The target is chaperone modulatory protein CbpM from Pseudoroseomonas.

Target sequence: MPRRTIFLQAGLGEARLEAWVAEGWIGRDTAPDEAELARIALIQALTEELGVNEAGVDVALGLLDQLHGLRRALRQMQAELDRLPPPLRTALIEAARRGD

Starting nanobody, numbered sequentially along the chain: QVQLVESGGGSVQAGGSLRLSCAASGYTGGIFIVAWFRQAPGKGDERVAVIFIGSGTTNYADSVKGRFTISQDNAKNTVYLQMNSLKPEDTALYYCASLNILSDLKFSLNWGQGTQVTVSS

Here is the predicted structure of the unmutated complex.
């Protein structure tokens, strides 16, 4: 699906699209996936609803990347715990509840 | 879902100070941004301050810069707006909003009901 058509469906005009690409907020010359469409919606909420300026969007997107990275790390840690034998996993959880 | 409740409004003479509170309850772990807005009679809404939760980065409208300070107390899930050197032009309904990150693909906007600030000359 053409990149321009997808952005027009999200309510993003061509001039705004080019500005956001130039700022590095959205990807250049790739078909947006579900995550990038969500990112576009977020940038619209920041600017149109909350009145966040360009410097603020830069900060927001950097913080968002950190948040998503932490969520991935936590999910990986949970997967490691789930691979432990049940008696060991139960023992570790009990030890954590006791405070170490 | 997050519920936002403002408090601290009231009447004050010009030159005075007030501190508003925006208290969050419910699912607060995803709060990413909190903003203060105001609506004066016969005017549109103005965003007066914003804070990025975690980093503490802030931004202010030119009309309040140097007089208003936004801050956070994450232990109490509360964001404050300290308003100093108040002017009659600051008279408005003040309300807060939050943007919450729910997942990689979802966010929500939440709005408080507001607290009235009246500044008499």
């Amino acid at each position: 699906m053409p990149r321009r058509t997808i952005f027009l469906q999200a309510g993003l005009g061509e001039a705004r699209l080019e500005a956001w690409v130039a700022e590095g907020w959205i990807g250049r010359d790739t078909a947006p996936d579900e995550a990038e469409l969500a990112r576009i919606a977020l940038i619209q909420a920041l600017t149109e609803e909350l009145g966040v300026n360009e410097a603020g969007v830069d900060v927001a997107l950097g913080l968002l990347d950190q948040l998503h990275g932490l969520r991935r790390a936590l999910r990986q840690m949970q997967a490691e715990l789930d691979r432990l034998p049940p008696p060991l996993r139960t023992a570790l959880i009990e030890a954590a509840r006791r405070g170490d | 879902q997050v519920q936002l409740v403002e408090s601290g409004g009231g009447s004050v003479q010009a030159g005075g100070s007030l501190r508003l509170s925006c208290a969050a309850s419910g699912y607060t772990g995803g709060i990413f941004i909190v903003a203060w807005f105001r609506q004066a009679p016969g005017k549109g809404d103005e965003r007066v301050a914003v804070i990025f939760i975690g980093s503490g980065t802030t931004n202010y409208a030119d009309s309040v810069k140097g007089r208003f300070t936004i801050s956070q107390d994450n232990a109490k899930n509360t964001v404050y707006l300290q308003m100093n050197s108040l002017k009659p032009e600051d008279t408005a309904l003040y309300y807060c909003a939050s943007l919450n990150i729910l997942s990689d693909l979802k966010f929500s906007l939440n709005w408080g009901q507001g607290t009235q600030v009246t500044v008499s000359s």

All structures and binding outcomes here are computed predictions, not measurements.

Binder L102, in CDR3, only grazes target R71. Could the replacement L102D weaken the interaction?

Result: Yes, it is predicted to weaken it greatly, and no reliable binding pose emerges. Aspartate near arginine looks attractive, and the slight original contact does not explain the loss. The starting design remains the incumbent, the best so far and the basis for the next step.

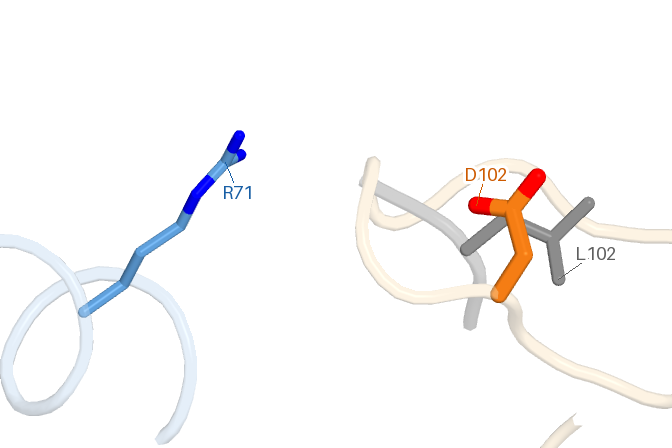
L102D near target R71, with the old side chain gray, the new one orange and the target's residues blue. In every panel, a dashed line is a polar contact in that particular model; the discussion ignores those that don't recur across predictions.

Binder L105 rests against target E34 and A35. Briefly: what does L105T do to binding?

Result: It improves predicted binding. T105 keeps both contacts, and binder L99 gains packing against target L46. A smaller, more polar side chain may better suit the neighborhood of a glutamate. L105T is carried forward in the new incumbent.

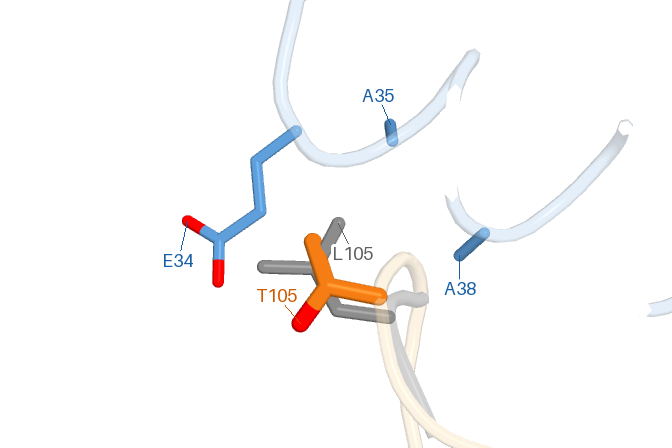
L105T beside target E34, A35 and A38.

Binder G54, in CDR2, has no consistent contact with the target. Does G54P strengthen or weaken the complex?

Result: It does neither in the prediction. P54 reaches target L63, while binder L99 loses its packing on target L46. The two changes may offset each other, and the incumbent stays.

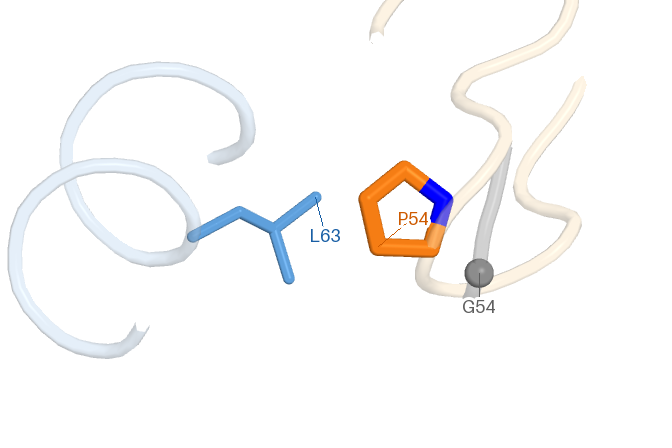
G54P beside target L63.

This step combines A35Y, N59Q, D104Y and L109N. Binder A35 and N59 brush target L50 and N53, respectively. Binder D104 packs against and hydrogen-bonds to target H68, and binder L109 lies on target E49 and L50. Could the combination weaken the interaction?

Result: Yes, weaker binding is expected, and the set is dropped. The nanobody adopts a different pose. Its Q59 contacts target E49 and hydrogen-bonds to that residue's backbone, while its Y104 hydrogen-bonds with target R71 and leans on R75. Binder Y35 has no lasting contact, and N109 merely skims target E34 and A38. No single replacement can be blamed.

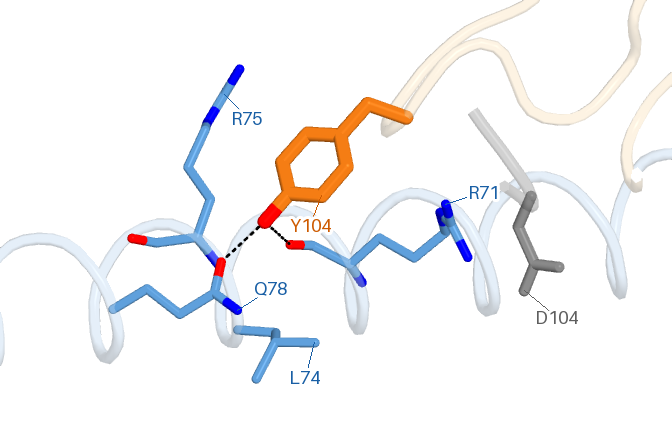
D104Y with target R71, L74, R75 and Q78, the old binder laid onto the new pose.

The incumbent's D104 still packs and hydrogen-bonds with target H68. In brief, how does D104N affect binding?

Result: No effect is predicted, so aspartate stays. N104 keeps the packing without the hydrogen bond, and binder L99 slips off target L46. Neither lost contact seems essential.

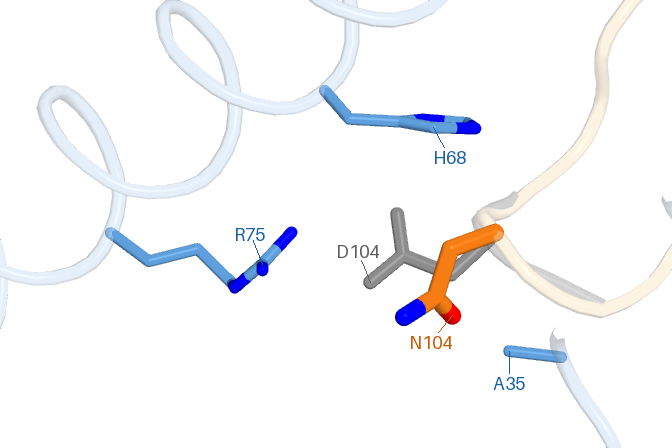
D104N among target A35, H68 and R75.

Binder I33, in CDR1, lightly touches target L46 and L50. Does I33F strengthen or weaken the complex?

Result: It sharply weakens the modelled complex, leaving no dependable pose, and is discarded. There may be too little room here for an aromatic ring.

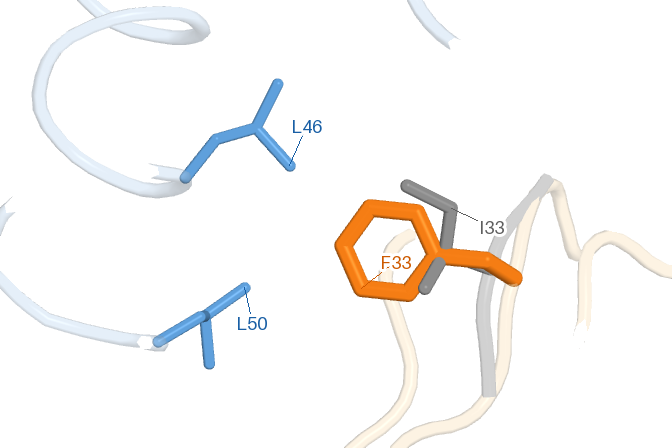
I33F near target L46 and L50.

L99Y, L102I, S103R and F107A arrive together in CDR3. Binder L99 sits against target L42, L46 and L50, and binder F107 against target A41, L42 and A45. Binder L102 and S103 graze target R71, with S103 also near target H68. Could these replacements weaken the interaction?

Result: Yes, a large loss is predicted, with no credible pose, and the incumbent stands. Enlarging one hydrophobic anchor while cutting back another may spoil the fit, though the four effects cannot be separated.

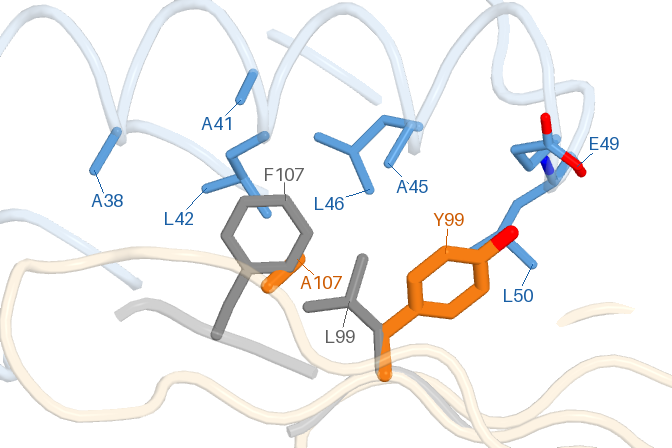
L99Y and F107A laid onto the earlier pose, with target A41, L42, A45, L46 and L50.

Binder F107, lying on target A41, L42 and A45, now changes alone. Briefly: F107Y and binding?

Result: It impairs computed binding, so phenylalanine stays. Y107 keeps target L42 but trades the two alanines for target L8, A38 and L64. It also hydrogen-bonds to target H68 and, backbone to backbone, to L8. The hydroxyl probably suits the original nonpolar site poorly, and the new contacts apparently fail to compensate.

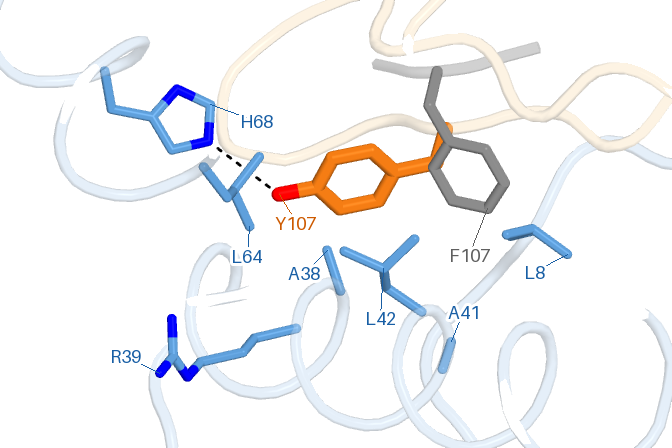
F107Y among target L8, A38, A41, L42, L64 and H68.

Binder A97 just reaches target L50. Does A97T strengthen or weaken the complex?

Result: It is expected to do neither, and is not kept. T97 makes the same faint contact, while binder L99 loses target L46. This peripheral position seems to tolerate a little extra bulk.

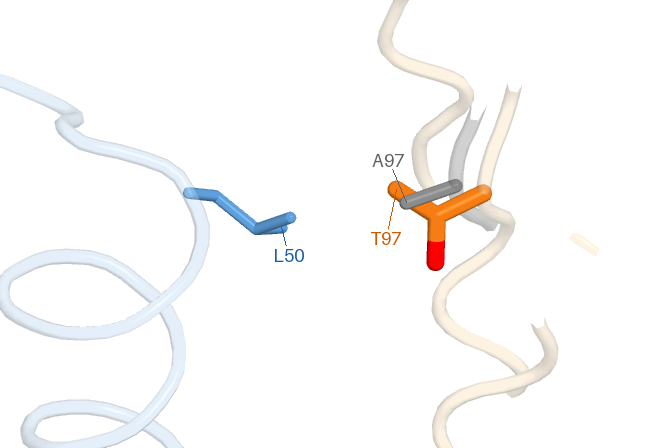
A97T near target L50.

Binder F32, in CDR1, covers target A60, L63 and L64. Could F32Y weaken the interaction?

Result: Yes, the prediction is weaker binding, and the incumbent holds. Y32 makes no stable contact. Binder I31 takes over target L63 and L64, and binder I33 settles on target L50, but binder F52 and S55 lose target L63 and binder I101 loses target L67. A hydroxyl may be unwelcome on this hydrophobic patch.

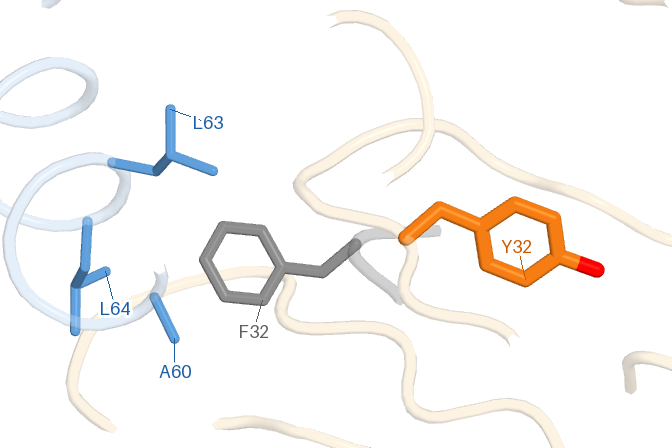
F32Y beside target A60, L63 and L64.

Binder L99 nestles among target L42, L46 and L50. In short, what does L99P mean for binding?

Result: It severely impairs predicted binding, gives no trustworthy pose and is rejected. Proline probably both shortens the reach toward these leucines and distorts the CDR3 backbone.

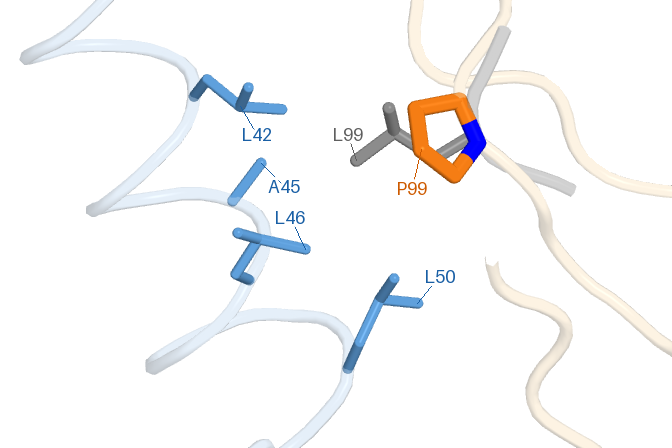
L99P with target L42, A45, L46 and L50.

This step joins F32Y, N59L, F107L and L109I. Binder F32 contacts target A60, L63 and L64, and binder N59 brushes target N53. Binder F107 rests on target A41, L42 and A45, and binder L109 on target E49 and L50. Does the set strengthen or weaken the complex?

Result: It weakens the computed complex greatly, with no convincing pose, and nothing is kept. F32Y is already unfavorable alone, and the larger loss suggests that at least one companion adds to the damage.

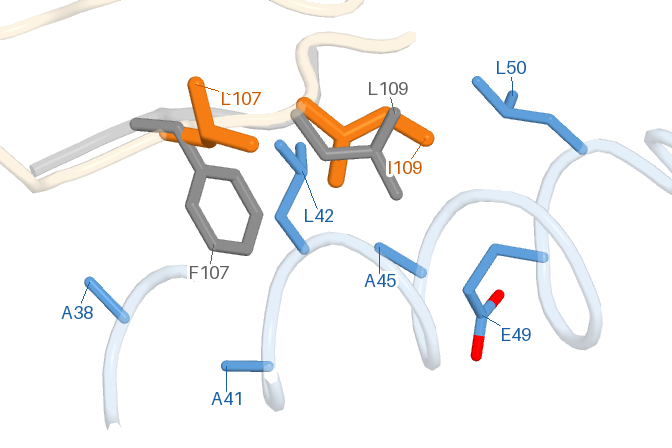
F107L and L109I laid onto the earlier pose, with target A41, L42, A45, E49 and L50.

The incumbent still holds F32 against target A60, L63 and L64. Could F32M weaken the interaction?

Result: Yes, it is predicted to, and is set aside. M32 has no persistent contact, and the surrounding contacts shift as they do with tyrosine. Hydrophobicity alone therefore seems insufficient; methionine may be too flexible to stay seated.

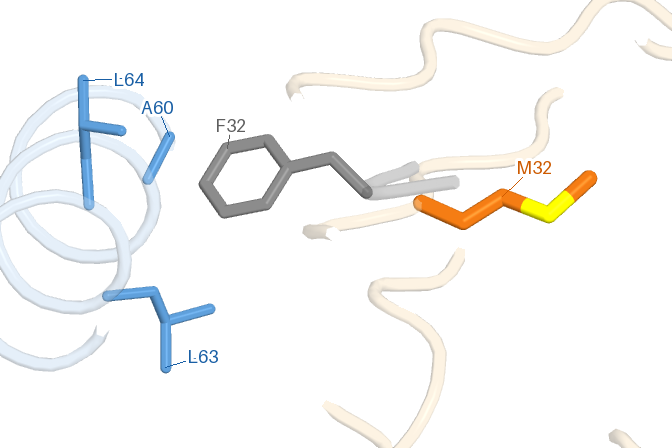
F32M beside target A60, L63 and L64.

Binder K106 makes only glancing contact with target A38. Briefly: K106S and binding?

Result: No effect is expected, and lysine stays. S106 touches the same residue just as lightly, suggesting that lysine's length and charge contribute little.

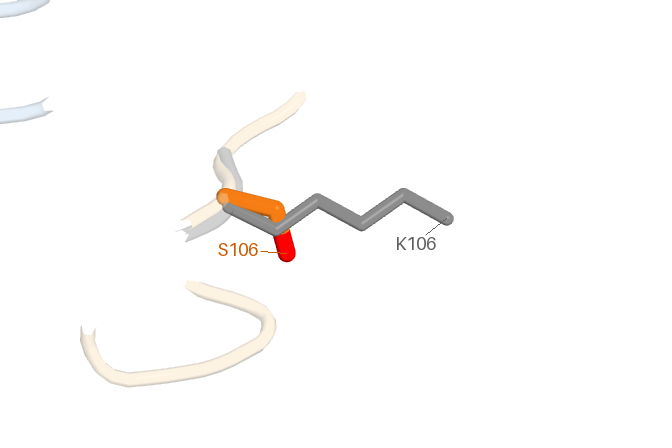
K106S, with no target residue close enough to be drawn.

Consider again binder F32 on target A60, L63 and L64. Does F32N strengthen or weaken the complex?

Result: It weakens the predicted complex and is dropped. N32 finds no steady partner. Binder I31 picks up target L63, L64 and L67, while binder F52 and S55 lose target L63 and binder I101 loses target L67. A polar amide is probably a poor match for these leucines.

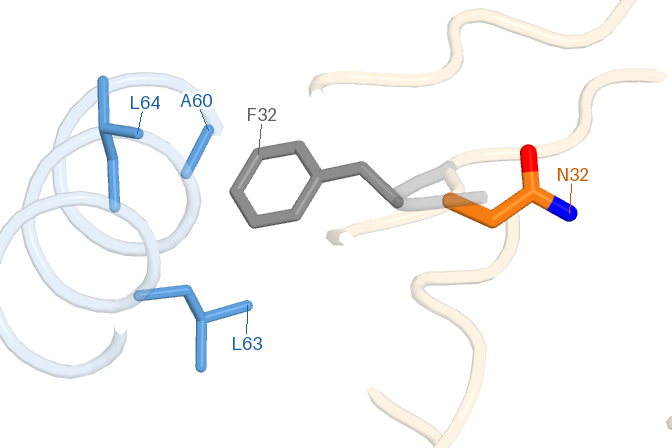
F32N beside target A60, L63 and L64.

Next come F52N, S55V, N59R and K106M. Binder F52 lies across target G56, A60 and L63, and binder S55 also meets L63. Binder N59 and K106 skim target N53 and A38, respectively. Could this group weaken the interaction?

Result: Yes, modelled binding falls steeply, no reliable pose is found, and the incumbent remains. Losing the F52 ring from a nonpolar surface is a plausible cause, but no step isolates it.

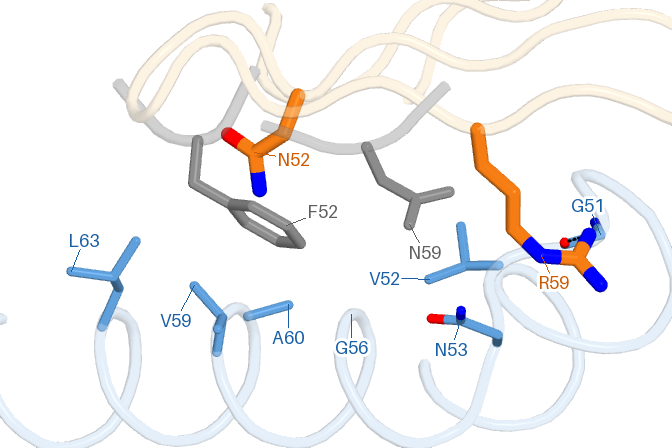
F52N and N59R with target N53, G56, V59, A60 and L63.

Binder F32 continues to span target A60, L63 and L64. In brief, how does F32L affect binding?

Result: It improves predicted binding and joins L105T in the incumbent. L32 packs against target L63 alone, binder Y27 gains a hydrogen bond to target R71, and binder D104 loses its packing on target H68. Leucine may fit because it is less polar than tyrosine or asparagine, less flexible than methionine and smaller than phenylalanine.

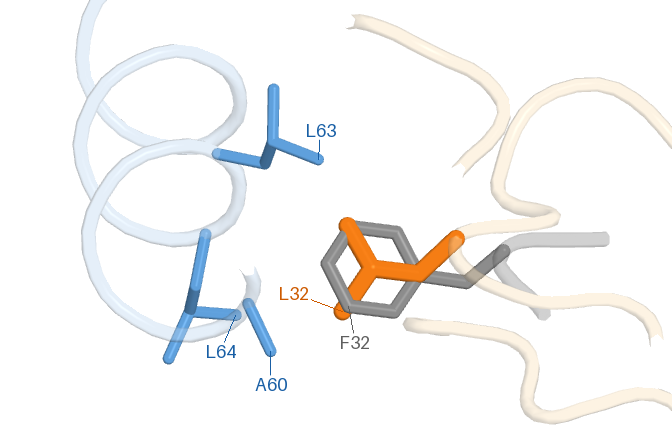
F32L beside target A60, L63 and L64.

This step makes G29D, N100Q, D104E and L109I. Binder G29 grazes target R71, and binder N100 has no regular contact. Binder D104 hydrogen-bonds to target H68, and binder L109 rests on target E49 and L50. Does the set strengthen or weaken the complex?

Result: It strengthens the modelled complex, and all four are carried forward. Binder D29 forms a salt bridge with target R71, while binder E104 bridges to target R72 and R75 and packs against H68. Binder I109 adds target A45 to the earlier contacts, and binder Q100 stays unengaged. Elsewhere, binder L32 gains target L64, binder Y27 loses its hydrogen bond, and binder L99 loses target L50. Pairing acids with the arginines plausibly helps, though no one replacement can take the credit.

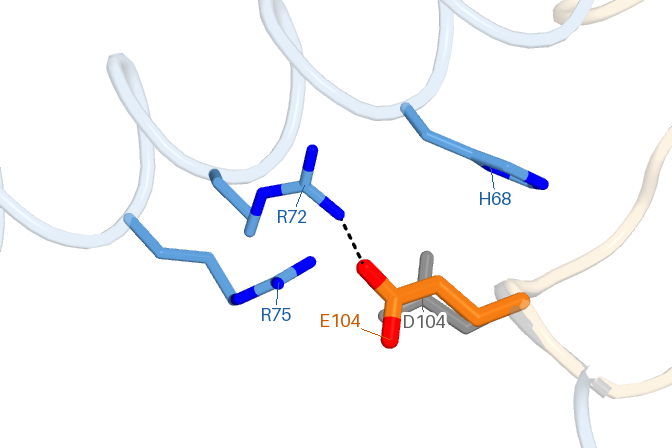
D104E with target H68, R72 and R75.

Binder G30 lightly touches target L67 and R71. Could G30R weaken the interaction?

Result: Yes, a large loss is predicted, so glycine stays. R30 packs against both residues but brings its positive charge close to target R71, whose salt bridge with binder D29 disappears. Binder L99 regains target L50, but binder L32 and I101 lose target L64 and L42, respectively. Charge repulsion and crowding probably outweigh the added packing.

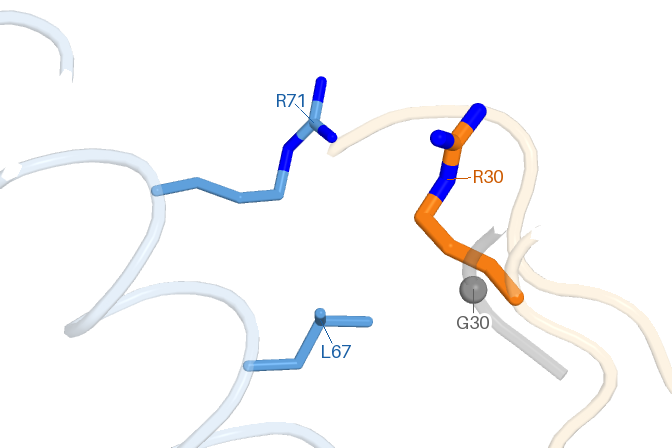
G30R beside target L67 and R71.

The best design overall carries G29D, F32L, N100Q, D104E, L105T and L109I: QVQLVESGGGSVQAGGSLRLSCAASGYTDGILIVAWFRQAPGKGDERVAVIFIGSGTTNYADSVKGRFTISQDNAKNTVYLQMNSLKPEDTALYYCASLQILSETKFSINWGQGTQVTVSS

It is predicted to bind far better than the starting nanobody, with moderate confidence in the modelled interface.

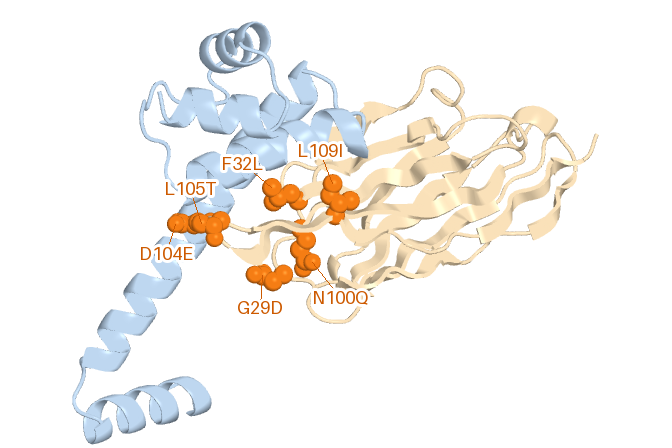
The whole final complex, with the target pale blue, the binder pale orange and side chains that differ from the start as orange spheres.

The predictions favor a binder that covers this target's leucine- and alanine-rich helices with well-fitted nonpolar side chains. Binder L32, F52 and I101 together cover the target face from G56 to L67, with leucine the best residue tried at position 32. Binder F37, L99, F107 and I109 cover the face from target A41 to L50. Beside this hydrophobic core, the favored design places acids at binder positions 29 and 104, opposite target R71, R72 and R75, although their benefit is seen only as part of a group. Threonine is preferred over leucine at binder position 105, and positions 54, 97 and 106 tolerate the replacements tried singly.

On the binder, the predictions argue against tyrosine at 32 or 107, methionine or asparagine at 32, phenylalanine at 33, proline at 99, aspartate at 102, and arginine at 30, next to the target's own positive charge.